Scientist: The target is a PurM-like C-terminal domain-containing protein from a Thermoplasmatales archaeon.

Target sequence: MDLKKEGNHLYLIGETKKELGGSEYAQILGLTGGVVPKTDVSLLKRSMETLLGLMEKGYIKSCHDVGEGGLAVTLAEMSIGGDVGIEVDIDGVAGGKLREDVALFSESNTRWVVEVEDKNMVEKNLRDKSIPYVYLGRVKGKSLRISMGDKLLISEDVDEVRRLWKEPIWHYMG

Starting nanobody, numbered sequentially along the chain: EVQLVESGGGLVQAGGSLRLSCVASGIDSDHRLMAWYRQPPGNERDWVATIFGVFAVYADSVKGRFTVSRDNAKNTLYLQMNSLEPEDTATYYCWDEKNNIWGQGTLVTVSS

Predicted complex (target, then binder):
């Protein structure tokens, strides 16, 4: 799960919904009635089998599921673990035009961030299996830098994020 | 039961500053997405800023002027508003994403 090498590429695998915990955006978009997107079991199975195969062949250098805190927390954990920064652009997430906090913090199911050295091989396999993906950017530097188009959303030193990450979270989570 | 109470609103001259507070009760974790919204007179509620853990993001209209922060020991979310403009006039609400709970709001009026 730790980032391995500066210069490697980062991809978001899976489908992001326009949801931020579900309820606020559902109300804004007029989706009253509580329709919760269901997990596509076929896509989940295809995605997991494809990712495992790519990892076994060494094409995926690290992989982290997207869970609590969404893409932002996932990227932070990978950067902290690898002691290396990133430079990514999330403007393409969910086809673009998301509100910044949705793009960063959505907890849509069945998603992963993967670190890849050979873009072409990984993209070919994902396309052949009809697995949605978004190119995010690169492992680079010592800062966690997340942009959405021209807007820099997060720019923090990895060492500082690590320090704040351990103190508040460890204290409350035990 | 989550309850949110905003305070700190008032009348301020353009260029001035205010600090809003949102005291949360019934919240027992700092792994909680919270946000500030504002409702200008006669308009719909607009997003201002969101905080999750150590990360905060802002609407374009307030970026660089407003800062959101959290004091977990006091279960309090803050909105520091600097360089206030008449367009910032609104009732400001804090929001807890997990329970979809809003506070009652605090009125900010920025005069020329």
């Amino acid at each position: 799960m730790d980032l391995k090498k500066e210069g490697n590429h980062l991809y978001l695998i899976g489908e992001t919904k326009k949801e931020l915990g579900g309820s606020e955006y559902a109300q804004i978009l007029g989706l009253t009635g509580g329709v919760v997107p269901k997990t596509d079991v076929s896509l989940l199975k295809r995605s997991m089998e494809t990712l495992l195969g790519l990892m076994e062949k060494g094409y995926i250098k690290s992989c982290h599921d997207v869970g609590e805190g969404g893409l932002a927390v996932t990227l932070a954990e990978m950067s902290i673990g690898g002691d290396v920064g990133i430079e990514v652009d999330i403007d393409g997430v969910a086809g673009g035009k998301l509100r910044e906090d949705v793009a960063l913090f959505s907890e849509s199911n069945t998603r992963w961030v993967v670190e890849v050295e050979d873009k072409n091989m990984v993209e070919k396999n994902l396309r052949d299996k009809s697995i949605p993906y978004v190119y995010l950017g690169r492992v680079k530097g010592k800062s966690l830098r997340i942009s959405m188009g021209d807007k820099l959303l997060i720019s923090e030193d990895v060492d500082e994020v690590r320090r704040l990450w351990k103190e508040p979270i460890w204290h409350y989570m035990g | 039961e989550v309850q949110l109470v905003e305070s700190g609103g008032g009348l301020v001259q353009a260029g001035g500053s205010l600090r809003l507070s949102c005291v949360a009760s019934g919240i027992d974790s700092d792994h909680r997405l919270m946000a500030w919204y504002r409702q200008p007179p006669g308009n719909e509620r607009d997003w201002v800023a969101t905080i999750f853990g150590v990360f905060a993001v802002y609407a374009d209209s307030v970026k660089g002027r407003f800062t959101v922060s959290r004091d977990n020991a006091k279960n309090t979310l803050y909105l520091q508003m600097n360089s206030l403009e008449p367009e910032d006039t609104a009732t400001y609400y804090c929001w807890d994403e997990k329970n979809n709970i809003w506070g009652q709001g605090t009125l900010v009026t920025v005069s020329s």

All structures and binding outcomes here are computed rather than measured.

The first step is Phe55→Tyr in the binder's CDR2, where phenylalanine sits against the target's Ala72, Ala76, Phe105, Leu144, Ile154 and Trp165. How does binding shift, if at all?

Colleague: Predicted binding shifts sharply downward, so the starting design remains the running best. The variant has no reliable placement on the target. The added hydroxyl is probably costly to bury among such nonpolar neighbours.

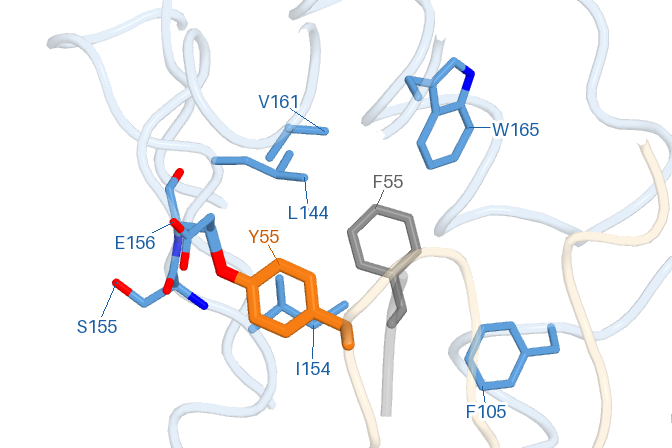
Phe55→Tyr, with the old side chain in gray, the new one in orange and target residues, including Phe105, Ile154 and Trp165, in blue. Here and below, any dashes link polar atoms that lie close in one sampled model; the text follows the consensus of the predictions, so the two can differ.

Scientist: Val57, also in CDR2, touches the target's Asp101 and Leu104. Would Val57→Arg outcompete the running best?

Colleague: No, it is predicted to lose badly, and its bound arrangement is uncertain. Despite the nearby aspartate, a long, charged side chain may fit poorly where compact valine sits.

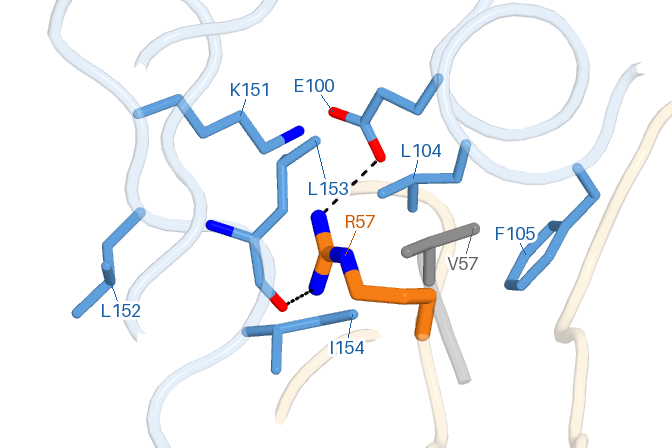
Val57→Arg with the target's Glu100, Leu104, Phe105 and Leu153.

Scientist: Phe52 in CDR2 lies against the target's Gly69, Val73 and Phe105. After Phe52→His, does the nanobody bind more or less avidly?

Colleague: More avidly, the prediction suggests, and His52 joins the running best. The binder repositions, with histidine still touching Gly69 and Phe105 but no longer Val73. A smaller, more polar ring may suit a spot near the target's Glu68 and Glu107, though no bond to either appears.

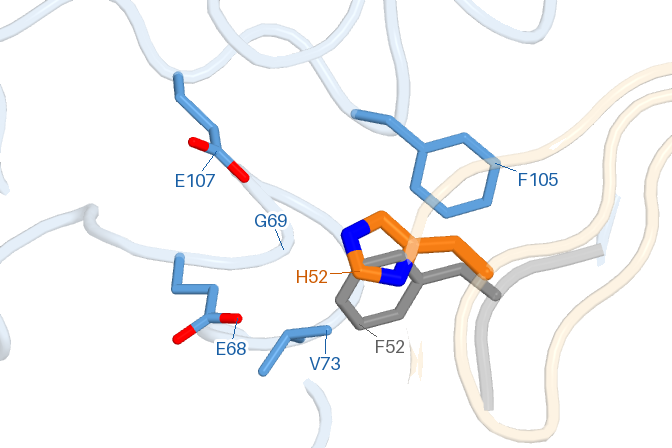
Phe52→His with the target's Glu68, Gly69, Val73, Phe105 and Glu107.

Scientist: Its neighbour Gly53 makes no consistent contact with the target. Which way does Gly53→Tyr move binding, if either?

Colleague: Modelled binding moves upward, so the running best now carries His52 and Tyr53. Tyrosine rests on the target's Val73 and Trp165, and the binder's Val57 gains contact with target Phe105. The ring likely helps by covering hydrophobic surface that glycine cannot reach.

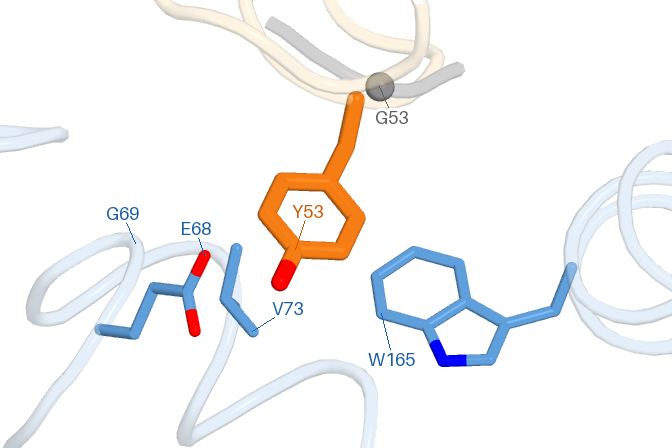
Gly53→Tyr with the target's Glu68, Gly69, Val73 and Trp165.

Scientist: In this new background, the binder's Phe55 occupies the same nonpolar pocket. Would Phe55→Tyr outcompete the running best here?

Colleague: No, it is expected to lose by a wide margin. In a shifted pose, tyrosine hydrogen-bonds to the backbone of target Ala72 and reaches Ile146, but gives up Ala76, Leu144 and Trp165. The binder's Val57 also leaves target Leu104 and Phe105. The hydrogen bond and contacts gained elsewhere apparently cannot repay the disturbed packing.

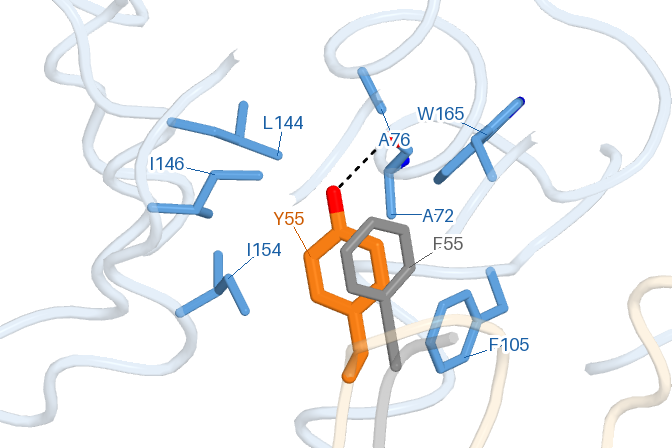
Phe55→Tyr with the target's Ala72, Phe105, Ile146, Ile154 and Trp165.

Scientist: Phe55→Ile puts a purely hydrophobic side chain in that pocket. Is binding more or less avid?

Colleague: Less avid, by the prediction. The binder shifts, and isoleucine keeps the target's Ala72, Phe105 and Ile154 but misses Ala76, Leu144 and Trp165. Hydrophobicity alone seems insufficient without the ring's reach and shape.

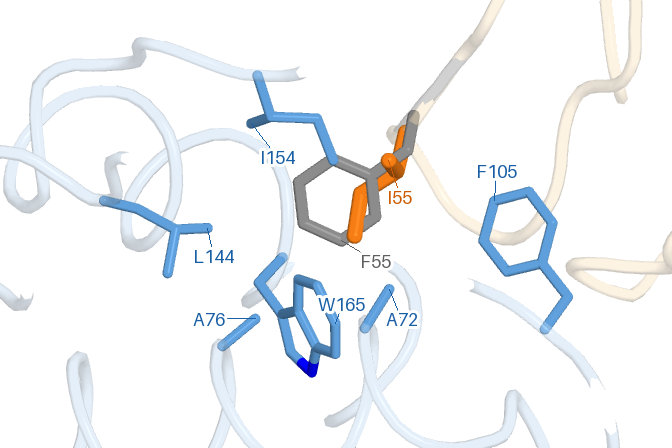
Phe55→Ile with the target's Ala72, Ala76, Phe105, Leu144, Ile154 and Trp165.

Scientist: His52→Phe restores the binder's original residue while keeping Tyr53. Histidine touches the target's Gly69 and Phe105. How does binding respond?

Colleague: Computed binding falls steeply. Phenylalanine touches only Phe105, the pose changes, and the binder's Glu97 loses its hydrogen bonds to target Gly22 and Ser23. Histidine is thus favored with or without Tyr53, perhaps because its smaller, polar ring lets the loop seat better.

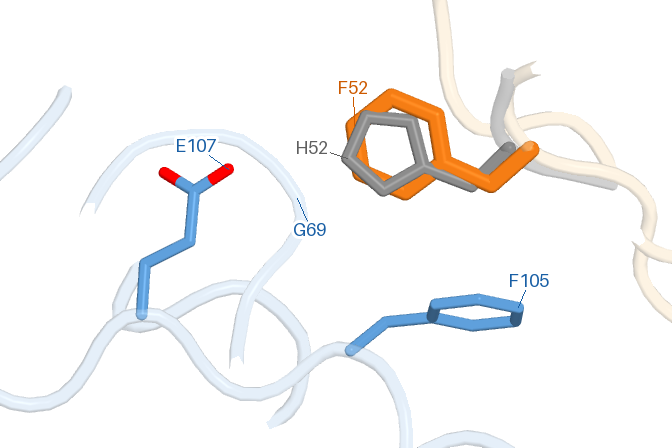
His52→Phe with the target's Gly69, Phe105 and Glu107.

Scientist: Ala56 in CDR2 only grazes the target's Leu153. Would Ala56→Leu beat the running best?

Colleague: No, it is predicted to lose. Leucine makes no more of Leu153 than alanine does. The binder moves, bringing its Arg70 against target Ile169 but pulling its Val54 off target Trp165. The extra bulk may unsettle the loop without adding useful packing of its own.

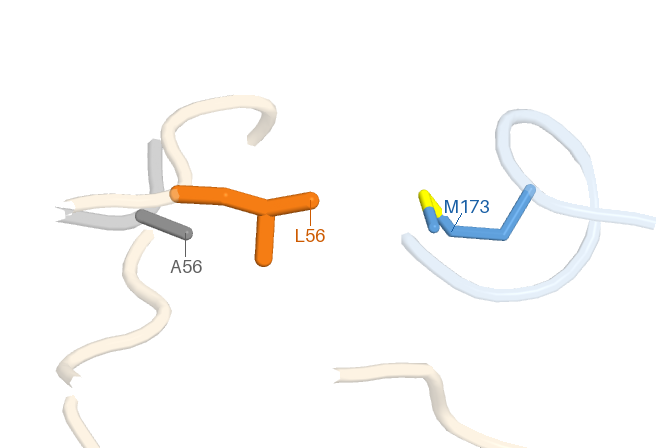
Ala56→Leu with the target's Met173.

Scientist: Thr50 in CDR2 hydrogen-bonds to the target's Asp101 and nestles against both it and Phe105. After Thr50→Ala, is binding more or less avid?

Colleague: Far less avid, according to the prediction. The pose shifts, the hydrogen bond disappears, and alanine only brushes those residues. Threonine probably matters both as a partner for the carboxylate and as a snug filler, and this substitution removes both roles.

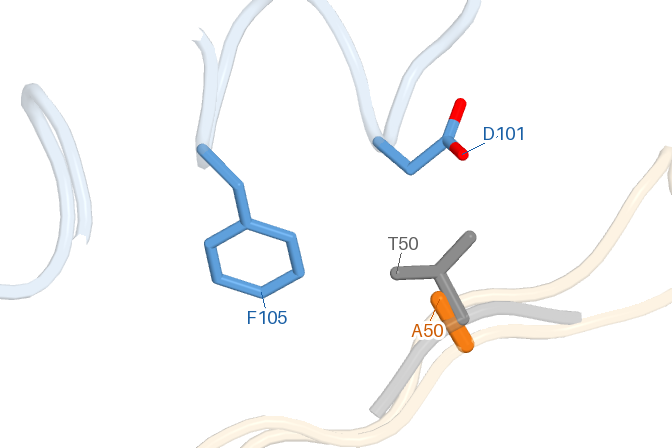
Thr50→Ala with the target's Asp101 and Phe105.

Scientist: Leu33 in CDR1 contacts the target's Leu20 and Phe105. Does Leu33→Phe shift binding?

Colleague: It shifts predicted binding far downward. Phenylalanine keeps Phe105 but trades Leu20 for target Tyr25, and as the binder moves, its Trp95 loses Leu20 too. The rigid ring may be too bulky for the space leucine fills.

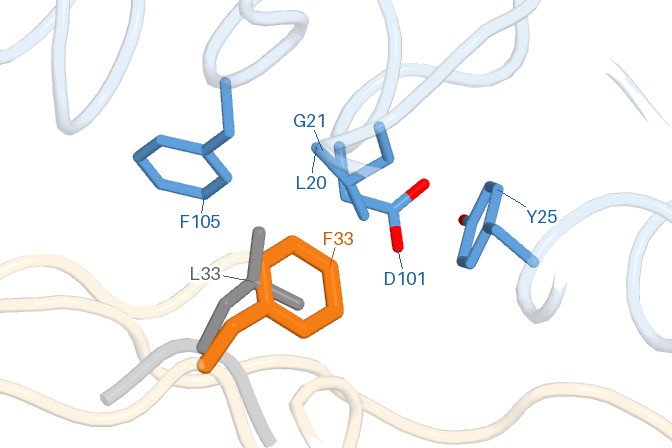
Leu33→Phe with the target's Leu20, Tyr25 and Phe105.

Scientist: Asn100 in CDR3 has no persistent target contact in the running best. Would Asn100→Ser outcompete that design?

Colleague: Plausibly not; the predictions look evenly matched, and Asn100 stays. Serine just skims the target's Ser23 and Gln27, while the binder's Val57 loses target Phe105. Position 100 seems too peripheral for this swap to matter.

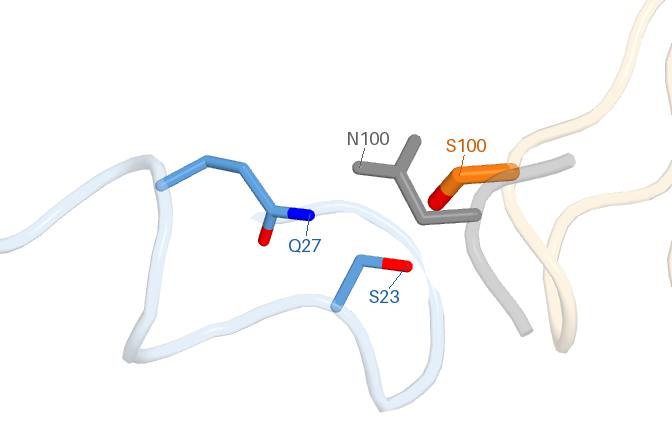
Asn100→Ser with the target's Ser23 and Gln27.

Scientist: The running best has Val57 against the target's Asp101, Leu104, Phe105 and Leu153. Does Val57→Met make it bind more or less avidly?

Colleague: Much less avidly, as modelled. Methionine keeps all those neighbours and adds target Ile154. Meanwhile, the binder's Lys63 exchanges its hydrogen bond to the backbone of target Leu152 for a salt bridge with Glu100. These contacts don't readily explain so large a drop, though the longer side chain may crowd the site.

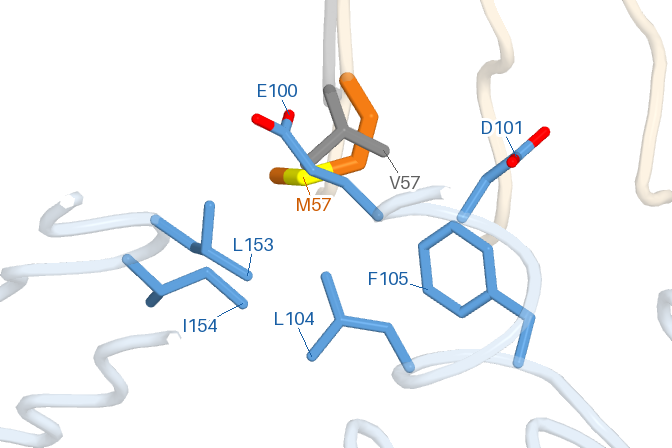
Val57→Met with the target's Asp101, Leu104, Phe105, Leu153 and Ile154.

Scientist: Glu97 in CDR3 hydrogen-bonds to the target's backbone at Gly22 and Ser23, and to the Ser23 side chain. How does binding shift with Glu97→Gln, if at all?

Colleague: Predicted binding stays about level, and Glu97 is retained. In an altered pose, glutamine bonds to the backbone of target Leu20 instead. Either that compensates or these bonds contribute little, so losing Glu97's bonds need not explain the His52→Phe result.

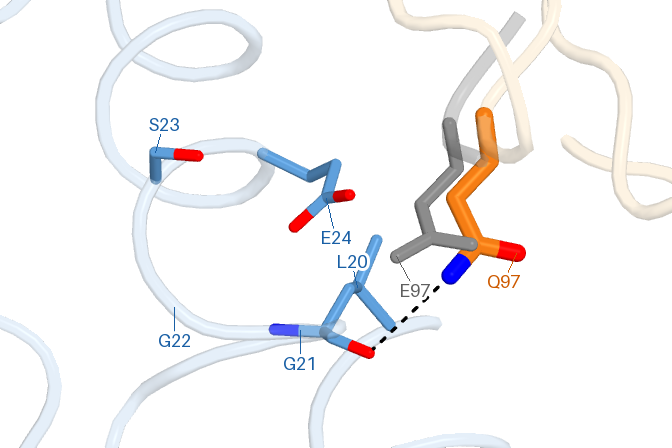
Glu97→Gln with the target's Leu20, Gly22 and Ser23.

Scientist: Asp28 in CDR1 has no stable contact with the target. Would Asp28→Trp win against the running best?

Colleague: Probably not; they are predicted to be roughly tied, so Asp28 stays. The binder shifts and its Trp47 picks up target Glu100, but the new tryptophan finds no lasting partner. A large hydrophobic group apparently adds little without a surface to settle on.

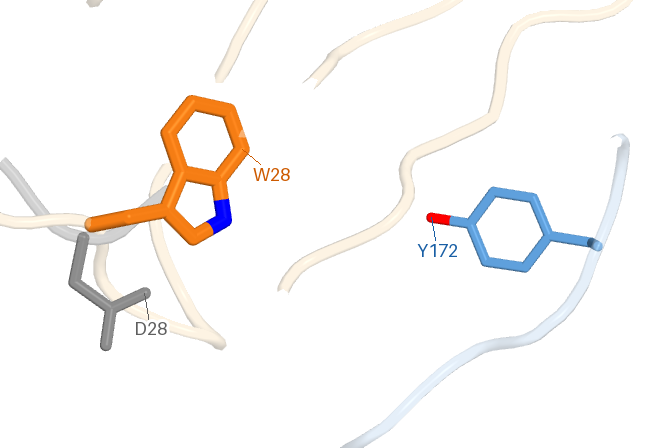
Asp28→Trp with the target's Tyr172.

Scientist: Val57→Asn returns to the binder's valine beside target Asp101, Leu104, Phe105 and Leu153. More avid or less?

Colleague: Far less avid in the prediction, with no dependable bound structure to inspect. Asparagine is near valine in size but polar. Together with arginine and methionine, it suggests that this site needs both compactness and hydrophobicity.

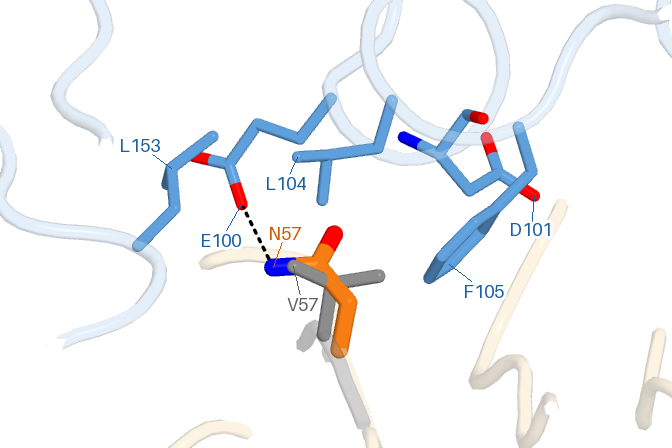
Val57→Asn with the target's Asp101, Leu104, Phe105 and Leu153.

Scientist: Thr50→Lys places a positive charge where the binder's threonine bonds to target Asp101 and touches Phe105. What happens to binding?

Colleague: It is predicted to drop heavily, and no trustworthy pose emerges. Lysine could pair with aspartate in principle, but is probably too long for the space threonine occupies.

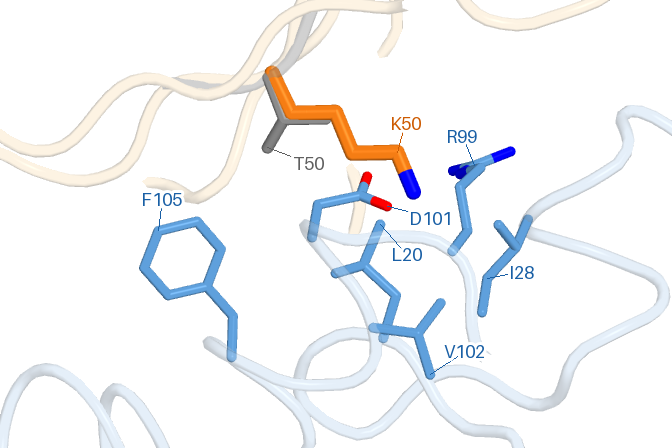
Thr50→Lys laid onto the earlier design's pose, with the target's Arg99, Asp101, Val102 and Phe105.

Scientist: The binder's Phe55 still meets target Ala72, Ala76, Phe105, Leu144, Ile154 and Trp165. Would Phe55→Val outcompete the running best?

Colleague: No, it is expected to fall far behind. Valine reaches only Phe105 and Ile154, and the binder's Val57 loses target Phe105. The penalty exceeds isoleucine's, consistent with a smaller side chain leaving more of the pocket empty.

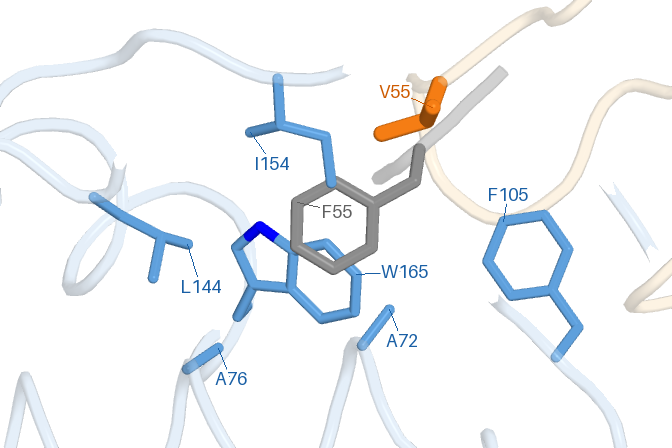
Phe55→Val with the target's Ala72, Ala76, Phe105, Leu144, Ile154 and Trp165.

Scientist: Which design is best overall?

Colleague: The one carrying Phe52→His + Gly53→Tyr. Its predicted binding is far better than the starting design's, with moderate confidence in the modelled interface.

Its sequence is: EVQLVESGGGLVQAGGSLRLSCVASGIDSDHRLMAWYRQPPGNERDWVATIHYVFAVYADSVKGRFTVSRDNAKNTLYLQMNSLEPEDTATYYCWDEKNNIWGQGTLVTVSS

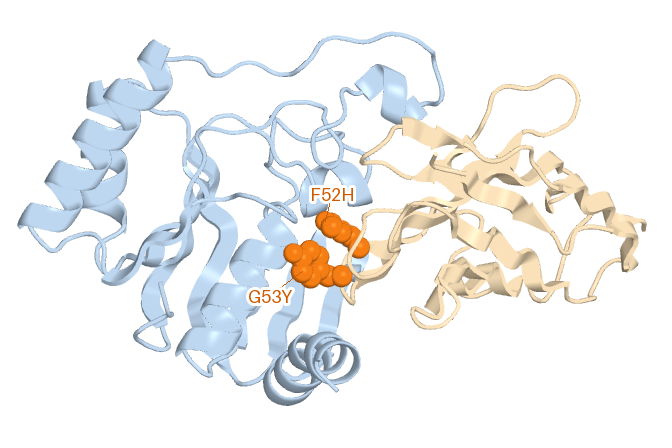
The whole complex, with the target in pale blue, the binder in pale orange and the side chains from Phe52→His + Gly53→Tyr as orange spheres.

Scientist: What does this target want from a binder?

Colleague: The predictions favor a closely fitted CDR2 around the target's Phe105. On the binder, that means phenylalanine at 55 to fill the nonpolar pocket, compact hydrophobic valine at 57, and threonine at 50 as a short hydrogen-bonding partner for target Asp101. They prefer histidine to phenylalanine at 52, tyrosine at 53 to cover target Val73 and Trp165, and leucine at 33 in CDR1. The binder's framework residues Tyr37 and Trp47 bond to target Arg99 and Asp101 respectively, though their importance is untested, while binder positions 28, 97 and 100 tolerate the substitutions tried.

The predictions disfavor a hydroxyl or a smaller side chain at 55, extra bulk at 33 or 56, longer or polar residues at 57, and either trimming Thr50 or replacing it with a long, charged residue. At these positions, fit appears to count for more than an added contact or a nearby opposite charge.